The binder covered a largely helical surface of N-acetylmuramoyl-L-alanine amidase from Paenibacillus larvae, where nonpolar side chains lie among amides and charged groups. Everything described here, structures and outcomes alike, came from a prediction model and may not reflect real binding.

Target sequence: MPSFIERIKQAYSEGEEVDMNRTLQLEDWQWKQLYDNMGKAWNAGKFTDWNWMVKIENRCLTVDELAWLNNHILASSL

Starting binder, an 83-residue minibinder: SNLLDALLFILSKIVVAIAEAQEKKEEDPEKAKLLMKAIKKLLKIQDEAEKEAEKIDPNDEKATKKFSKKTAKKAQKVAEEAN

Predicted structure:
């Protein structure tokens, strides 16, 4: 069974071209929570490049970058 | 659209809660217990959100934005309980 993320990508490509390099479309409060949340992963040593935090602070993190971070943090915690 | 972004946002809370629970397991086991409870609740929210997302027209911008806001608020309340 394809993952839920893959199914959503397929649905969007049928209606329009999906750009995974696009900036995340989050509300102001979601950006702030993402920053605080990823700060916890940083404090836990799950990634070592502070540029990830800079991208979140500047609200320029992309869809594929968040997907990568989620997977990386999970893999580092198993 | 906002469906994918909302689900990735919730997933980020789940994976970070897992990471934090692992880090706290030996040094603060009571905090790790709280985080494990939050992870269970977040997984249920994720499962329900995935089912709800299947019913939403991804081209309906109002519905996708409302879904994103509602789901993210649920996840935030659970995460605050463990923080």

The binder's first helix ran along this surface, from around the target's R22 and V63, past N37 and N70, to K46 and S77. Its third helix lay beside the target's W29, Q30 and Q33. All mutations were in the binder, and the starting design served as the first lead.

## Candidate 1: L7I/Q76M

Binder L7, in the first helix, rested on target F4, and binder Q76, in the third, lay against target Q33. The L7I/Q76M variant was predicted to bind less tightly than the current lead and was dropped. Neither replacement kept a lasting contact with the target. Isoleucine branches closer to the backbone than leucine and may have reached the aromatic ring less well, though either loss could have mattered.

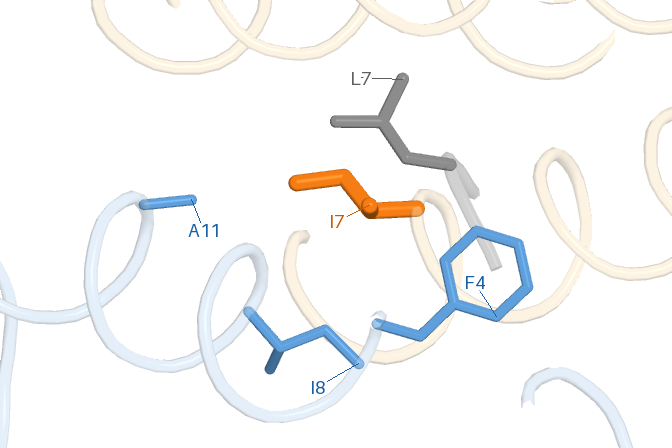
L7I beside target F4, I8 and A11, with the old side chain gray, the new one orange and target residues blue, as in the other close-ups. Each close-up shows one of several predicted models, with close polar atoms joined by dashes; the text follows the consensus of the predictions, so the two can differ.

## Candidate 2: L35A/S68G

Binder L35, in the second helix, had no regular partner on the target, while S68, in the third, hydrogen-bonded to target Q30. Grafting on L35A/S68G improved the predicted grip, and this became the current lead. Neither new residue engaged the target, but binder L8 gained contacts with target F4 and V63 as a few others lapsed. Smaller side chains may have let the helices settle differently; the contacts offered no clear explanation.

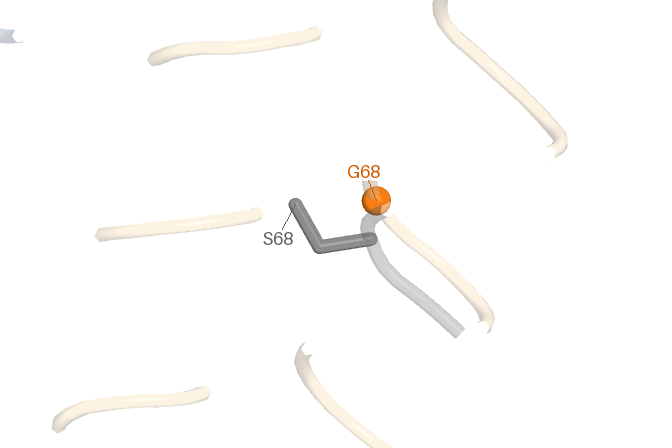
S68G, with the old binder laid onto the new pose and no target residue near enough to draw.

## Candidate 3: A19E/E54D

Binder A19, late in the first helix, touched target K46, and E54, in the second, touched target A11. Introducing A19E/E54D lowered predicted binding sharply, so the lead stood. E19 met target K46 and S77 without forming a salt bridge, D54 formed one with target R7, and binder E23 left target A44. A carboxylate at 19 may have shed water without adequate compensation, or simply been too large.

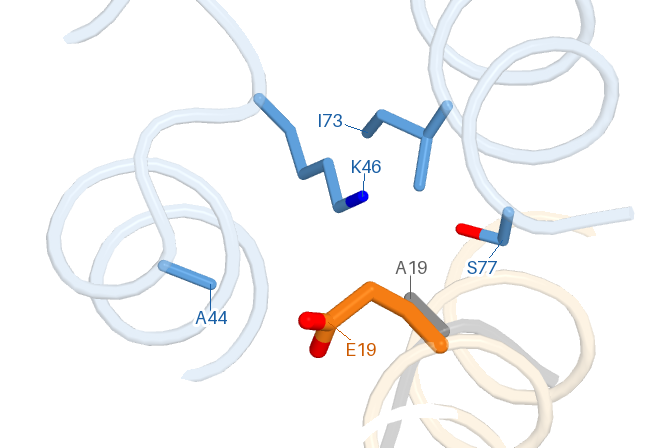
A19E among target A44, K46, I73 and S77.

## Candidate 4: Q22L/T64Q

Binder Q22, near the end of the first helix, lay against target S77, whereas T64, in the third, made no sustained contact. The Q22L/T64Q complex was modelled as much weaker than the lead and was set aside. L22 still met target S77, and Q64 found no partner. Binder L7, S12 and A19 lost their contacts with target F4, N37 and K46, respectively, suggesting a shift along the whole helix that this pair alone could not assign to either mutation.

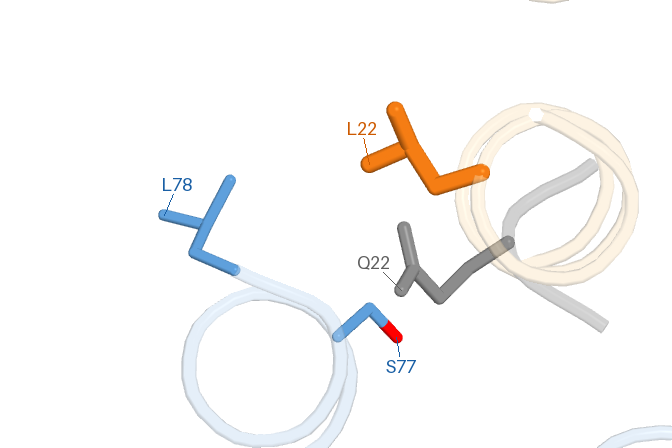
Q22L next to target S77 and L78.

## Candidate 5: A6Y/Q22L

Binder A6, early in the first helix, had no stable hold on the target, and Q22 again started against target S77. Adding A6Y/Q22L strengthened the computed grip, and both were carried forward. Y6 lay across target L26 and Q30 and hydrogen-bonded to E27, while binder K65 and K69 picked up target E27 and W29. Tyrosine plausibly suited this mixed patch, offering a ring to cover it and a hydroxyl for its polar edge. L22 merely kept the S77 contact, making Y6 the likelier contributor and T64Q the likelier problem in candidate 4.

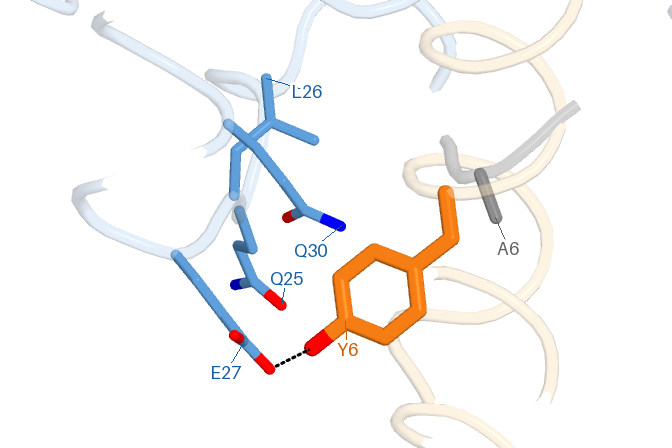
A6Y beside target Q25, L26, E27 and Q30.

## Candidate 6: Y6V/E23F/K69H

Besides Y6 on target L26, E27 and Q30, this candidate changed binder E23, salt-bridged to target K46, and K69, resting on target W29. Introducing Y6V/E23F/K69H cut predicted binding heavily, and none was kept. All three positions lost their hold. Valine was probably too short for the tyrosine's patch, phenylalanine could not pair with a lysine's charge as glutamate had, and histidine lacked the long aliphatic stem that can lie along a tryptophan.

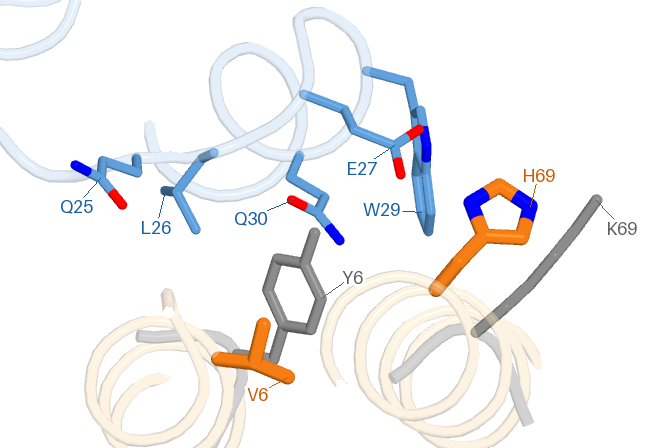
Y6V and K69H with target Q25, L26, E27, W29 and Q30.

## Candidate 7: K13Q/A19L

Binder K13, midway along the first helix, hydrogen-bonded to target Q33, and A19 only grazed target K46, I73 and S77. The K13Q/A19L variant was expected to bind less tightly, leaving the lead in place. Q13 just brushed target Q33 and N37. L19 reached target A41, A44 and K46, but the bonds from binder S12 to target N37 and binder E23 to target K46 disappeared. The larger residue may have gained its contacts by displacing its neighbours.

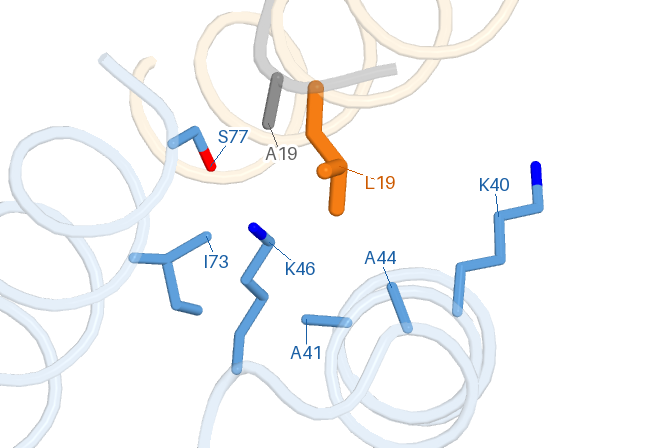
A19L among target K40, A41, A44, K46, I73 and S77.

## Candidate 8: N2I/L4I

At the binder's N-terminus, N2 skimmed target Q25 and L4 sat against target I8 and V63. Grafting on N2I/L4I loosened the predicted grip, and the pair was discarded. I2 settled against target Q25, while I4 kept I8 and exchanged V63 for Y12, V18 and M20. Binder A72 also lost target W29. The contacts did not readily explain the decline, although leucine may have fitted better against V63.

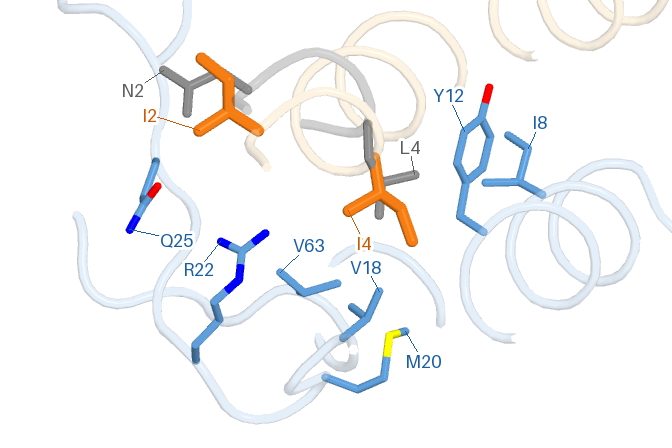
L4I and N2I with target I8, Y12, V18, M20, R22, Q25 and V63.

## Candidate 9: L11V/K13R

Binder L11, in the first helix, leaned on target F4, and K13 held its hydrogen bond to target Q33. Introducing L11V/K13R greatly lowered predicted binding, so the lead was retained. V11 touched target F4 and N70, but R13 made only glancing contact with Q33 and N37, and binder K69 and A72 both left target W29. Preserving the charge had not preserved the bond, and valine's poorer fit to helices may have added to the cost.

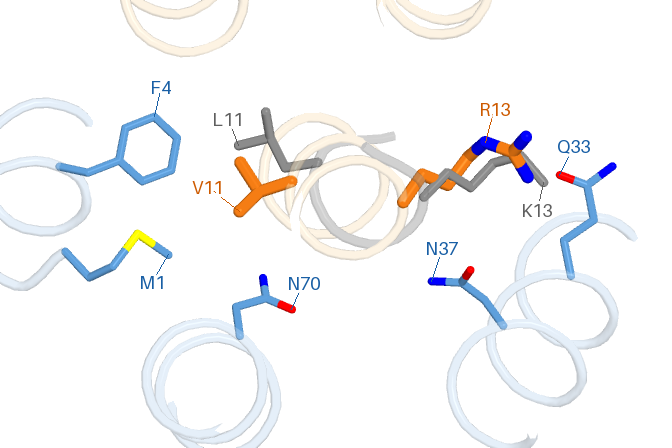
L11V and K13R with target M1, F4, Q33, N37 and N70.

## Candidate 10: K13L/V15T/A75V

Binder K13 was again bonded to target Q33, V15 nestled against target N70, I73 and L74, and A75, in the third helix, had no consistent partner. The K13L/V15T/A75V variant was predicted to bind more tightly and became the current lead. L13 lay against target Q33 and N37, T15 kept valine's partners, and V75 stayed clear. Binder V16 regained target K40, although the Y6 hydrogen bond and E23 salt bridge went. Leucine may have covered the two amide side chains better than the flexible polar residues had, but its effect was not isolated.

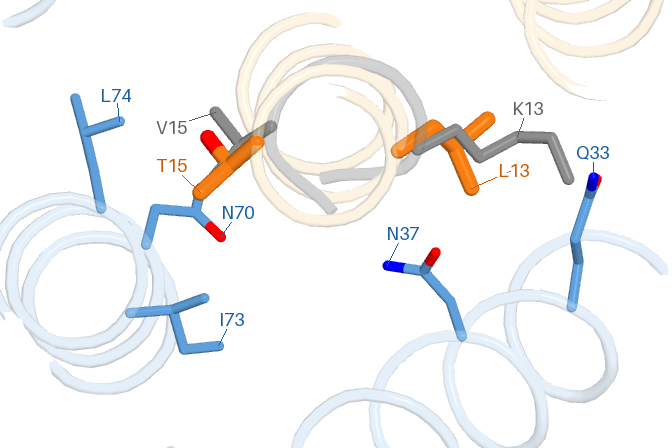
V15T and K13L with target Q33, N37, N70, I73 and L74.

## Candidate 11: L8Y/E50D

Binder L8 fitted against target V63, L66 and A67, with a backbone hydrogen bond to N70. Binder E50, in the second helix, touched target F4 and salt-bridged to R7. Adding L8Y/E50D left the modelled grip about the same, and the lead stayed. Y8 kept leucine's contacts and also reached target I5 and M20, while D50 retained both partners. The site apparently had room for a ring, though losses at binder V16 and K65 may have offset any gain.

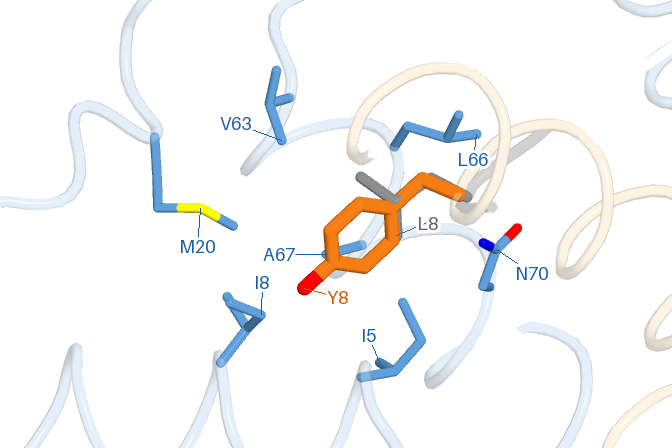
L8Y among target I5, I8, M20, V63, L66, A67 and N70.

## Candidate 12: E23L/E50D/K65P

Binder E23 now only brushed target A44, E50 engaged target F4 and R7, and K65, in the third helix, salt-bridged to target E27. Introducing E23L/E50D/K65P reduced predicted binding, and the set was dropped. L23 found no partner and P65 scarcely reached target E27, which binder Y6 engaged instead while losing L26. D50 kept its salt bridge, as before. Proline was a natural suspect, since it removed a charge pair and tends to distort helices.

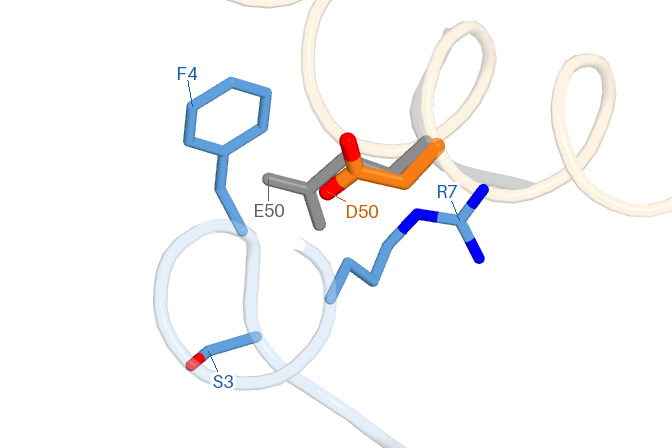
E50D with target S3, F4 and R7.

## Candidate 13: E23Y/G68R

Both binder positions were marginal, with E23 close to target A44 and G68 close to target W29. The E23Y/G68R complex was computed to be far weaker than the lead and was not kept. Neither large side chain found a lasting partner, and binder D5, Y6 and K65 lost close contacts with target Q25, L26 and E27, respectively. Arginine may have crowded the space that glycine left free.

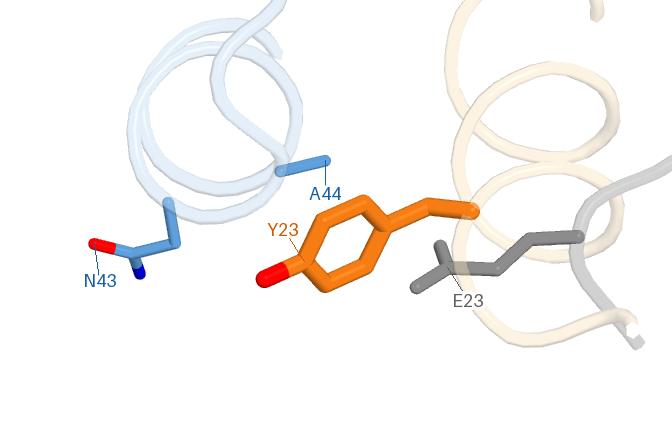
E23Y near target N43 and A44.

## Candidate 14: S12L/L22D

Binder S12, central in the first helix, had a backbone hydrogen bond with target N37, and L22 rested on target S77. Grafting on S12L/L22D weakened the predicted grip, so the lead stood. L12 reached target L34, M38, L66 and N70, and D22 moved to L78. However, binder L8 lost target V63, A67 and its bond to N70. Filling the space at 12 may have levered the helix out of its neighbouring site.

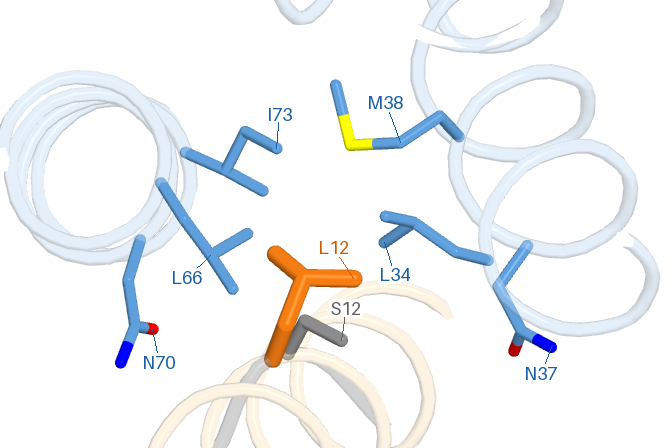
S12L among target L34, N37, M38, L66, N70 and I73.

## Candidate 15: Y6K/L8T

Binder Y6 covered target L26 and Q30, while L8 occupied the site formed by target V63, L66 and A67. Introducing Y6K/L8T lowered predicted binding, and neither was adopted. K6 bonded to target Q30 and salt-bridged to E27, but left L26, and binder K65 lost its own bridge to E27. T8 kept target L66 and N70 and touched F4, giving up V63 and A67. The new polar bonds apparently did not repay the lost nonpolar coverage.

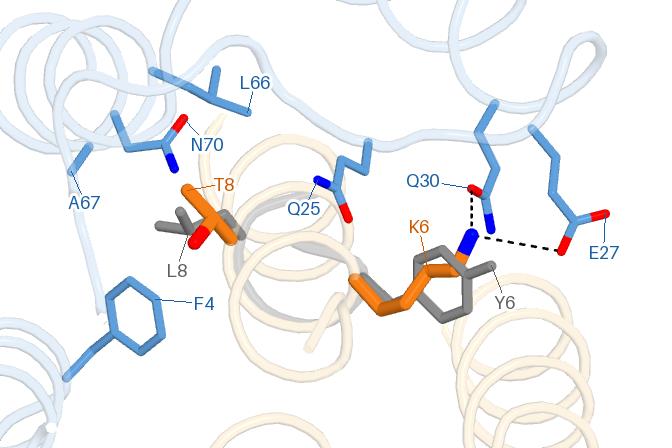
L8T and Y6K with target F4, Q25, E27, Q30, L66, A67 and N70.

## Candidate 16: S1A/F9R/A19L

Binder S1 lightly touched target R22, F9 sat among target W29, Q30, Q33 and L34, and A19 grazed target K46, I73 and S77. The S1A/F9R/A19L variant was predicted to bind far less tightly and was rejected. It could not be placed reliably on the target, so no new contacts could be read. A19L had still allowed a pose in candidate 7, which pointed toward F9R, a charge replacing a well-enclosed ring, without proving it responsible.

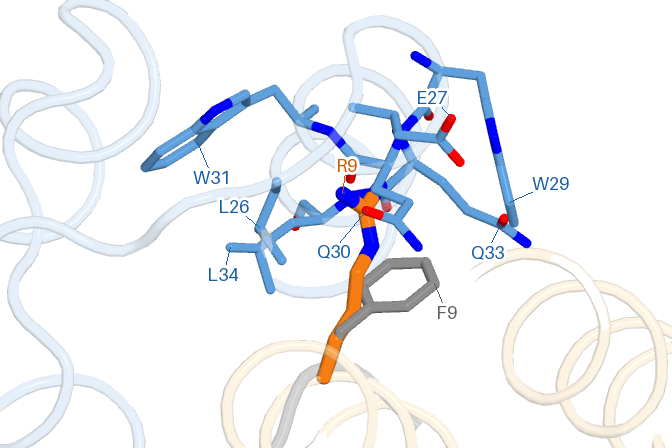
F9R, with the variant laid onto the earlier design's pose, beside target L26, E27, W29, Q30, W31, Q33 and L34.

## The resulting design

The best design was candidate 10, carrying A6Y/K13L/V15T/Q22L/L35A/S68G/A75V. Its interface was modelled with confidence, and its predicted binding was far better than that of the start.

Final sequence: SNLLDYLLFILSLITVAIAEALEKKEEDPEKAKLAMKAIKKLLKIQDEAEKEAEKIDPNDEKATKKFGKKTAKKVQKVAEEAN

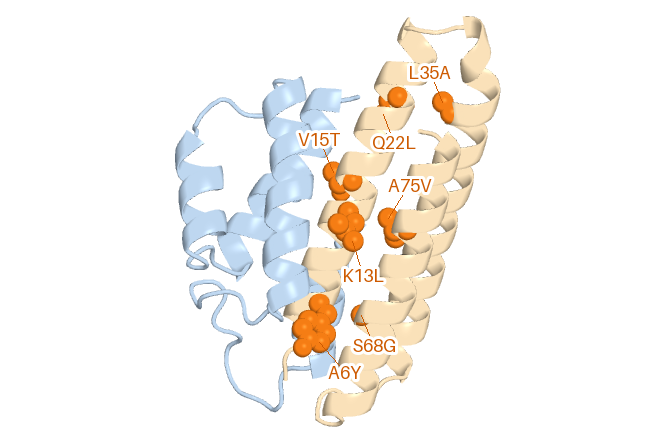
The whole final complex, with the target pale blue, the binder pale orange and side chains that differ from the start as orange spheres.

## What the target wants from a binder

The predictions favored an interface carried by the binder's first helix, with substantial nonpolar side chains at 4, 7, 8 and 11 facing target F4, I8, V63, L66 and A67. Leucine served at each, and tyrosine was tolerated at 8. They also favored tyrosine at binder 6 over target L26 and Q30, phenylalanine at 9 between W29 and L34, leucine at 13 against Q33 and N37, and threonine or valine at 15 against N70, I73 and L74. Around this core, the preferred design paired binder D5, E50 and K65 with target R22, R7 and E27, respectively, and laid binder K69 along target W29.

Small residues were favored at binder 12, 19 and 68. The changes to avoid, on these predictions, were added bulk there, large hydrophobic residues at 23, loss of the rings at 6 and 9, and proline at 65. Each was tested alongside other mutations, so these remain inferences, but extra contacts at one position repeatedly failed to help when established ones were lost elsewhere.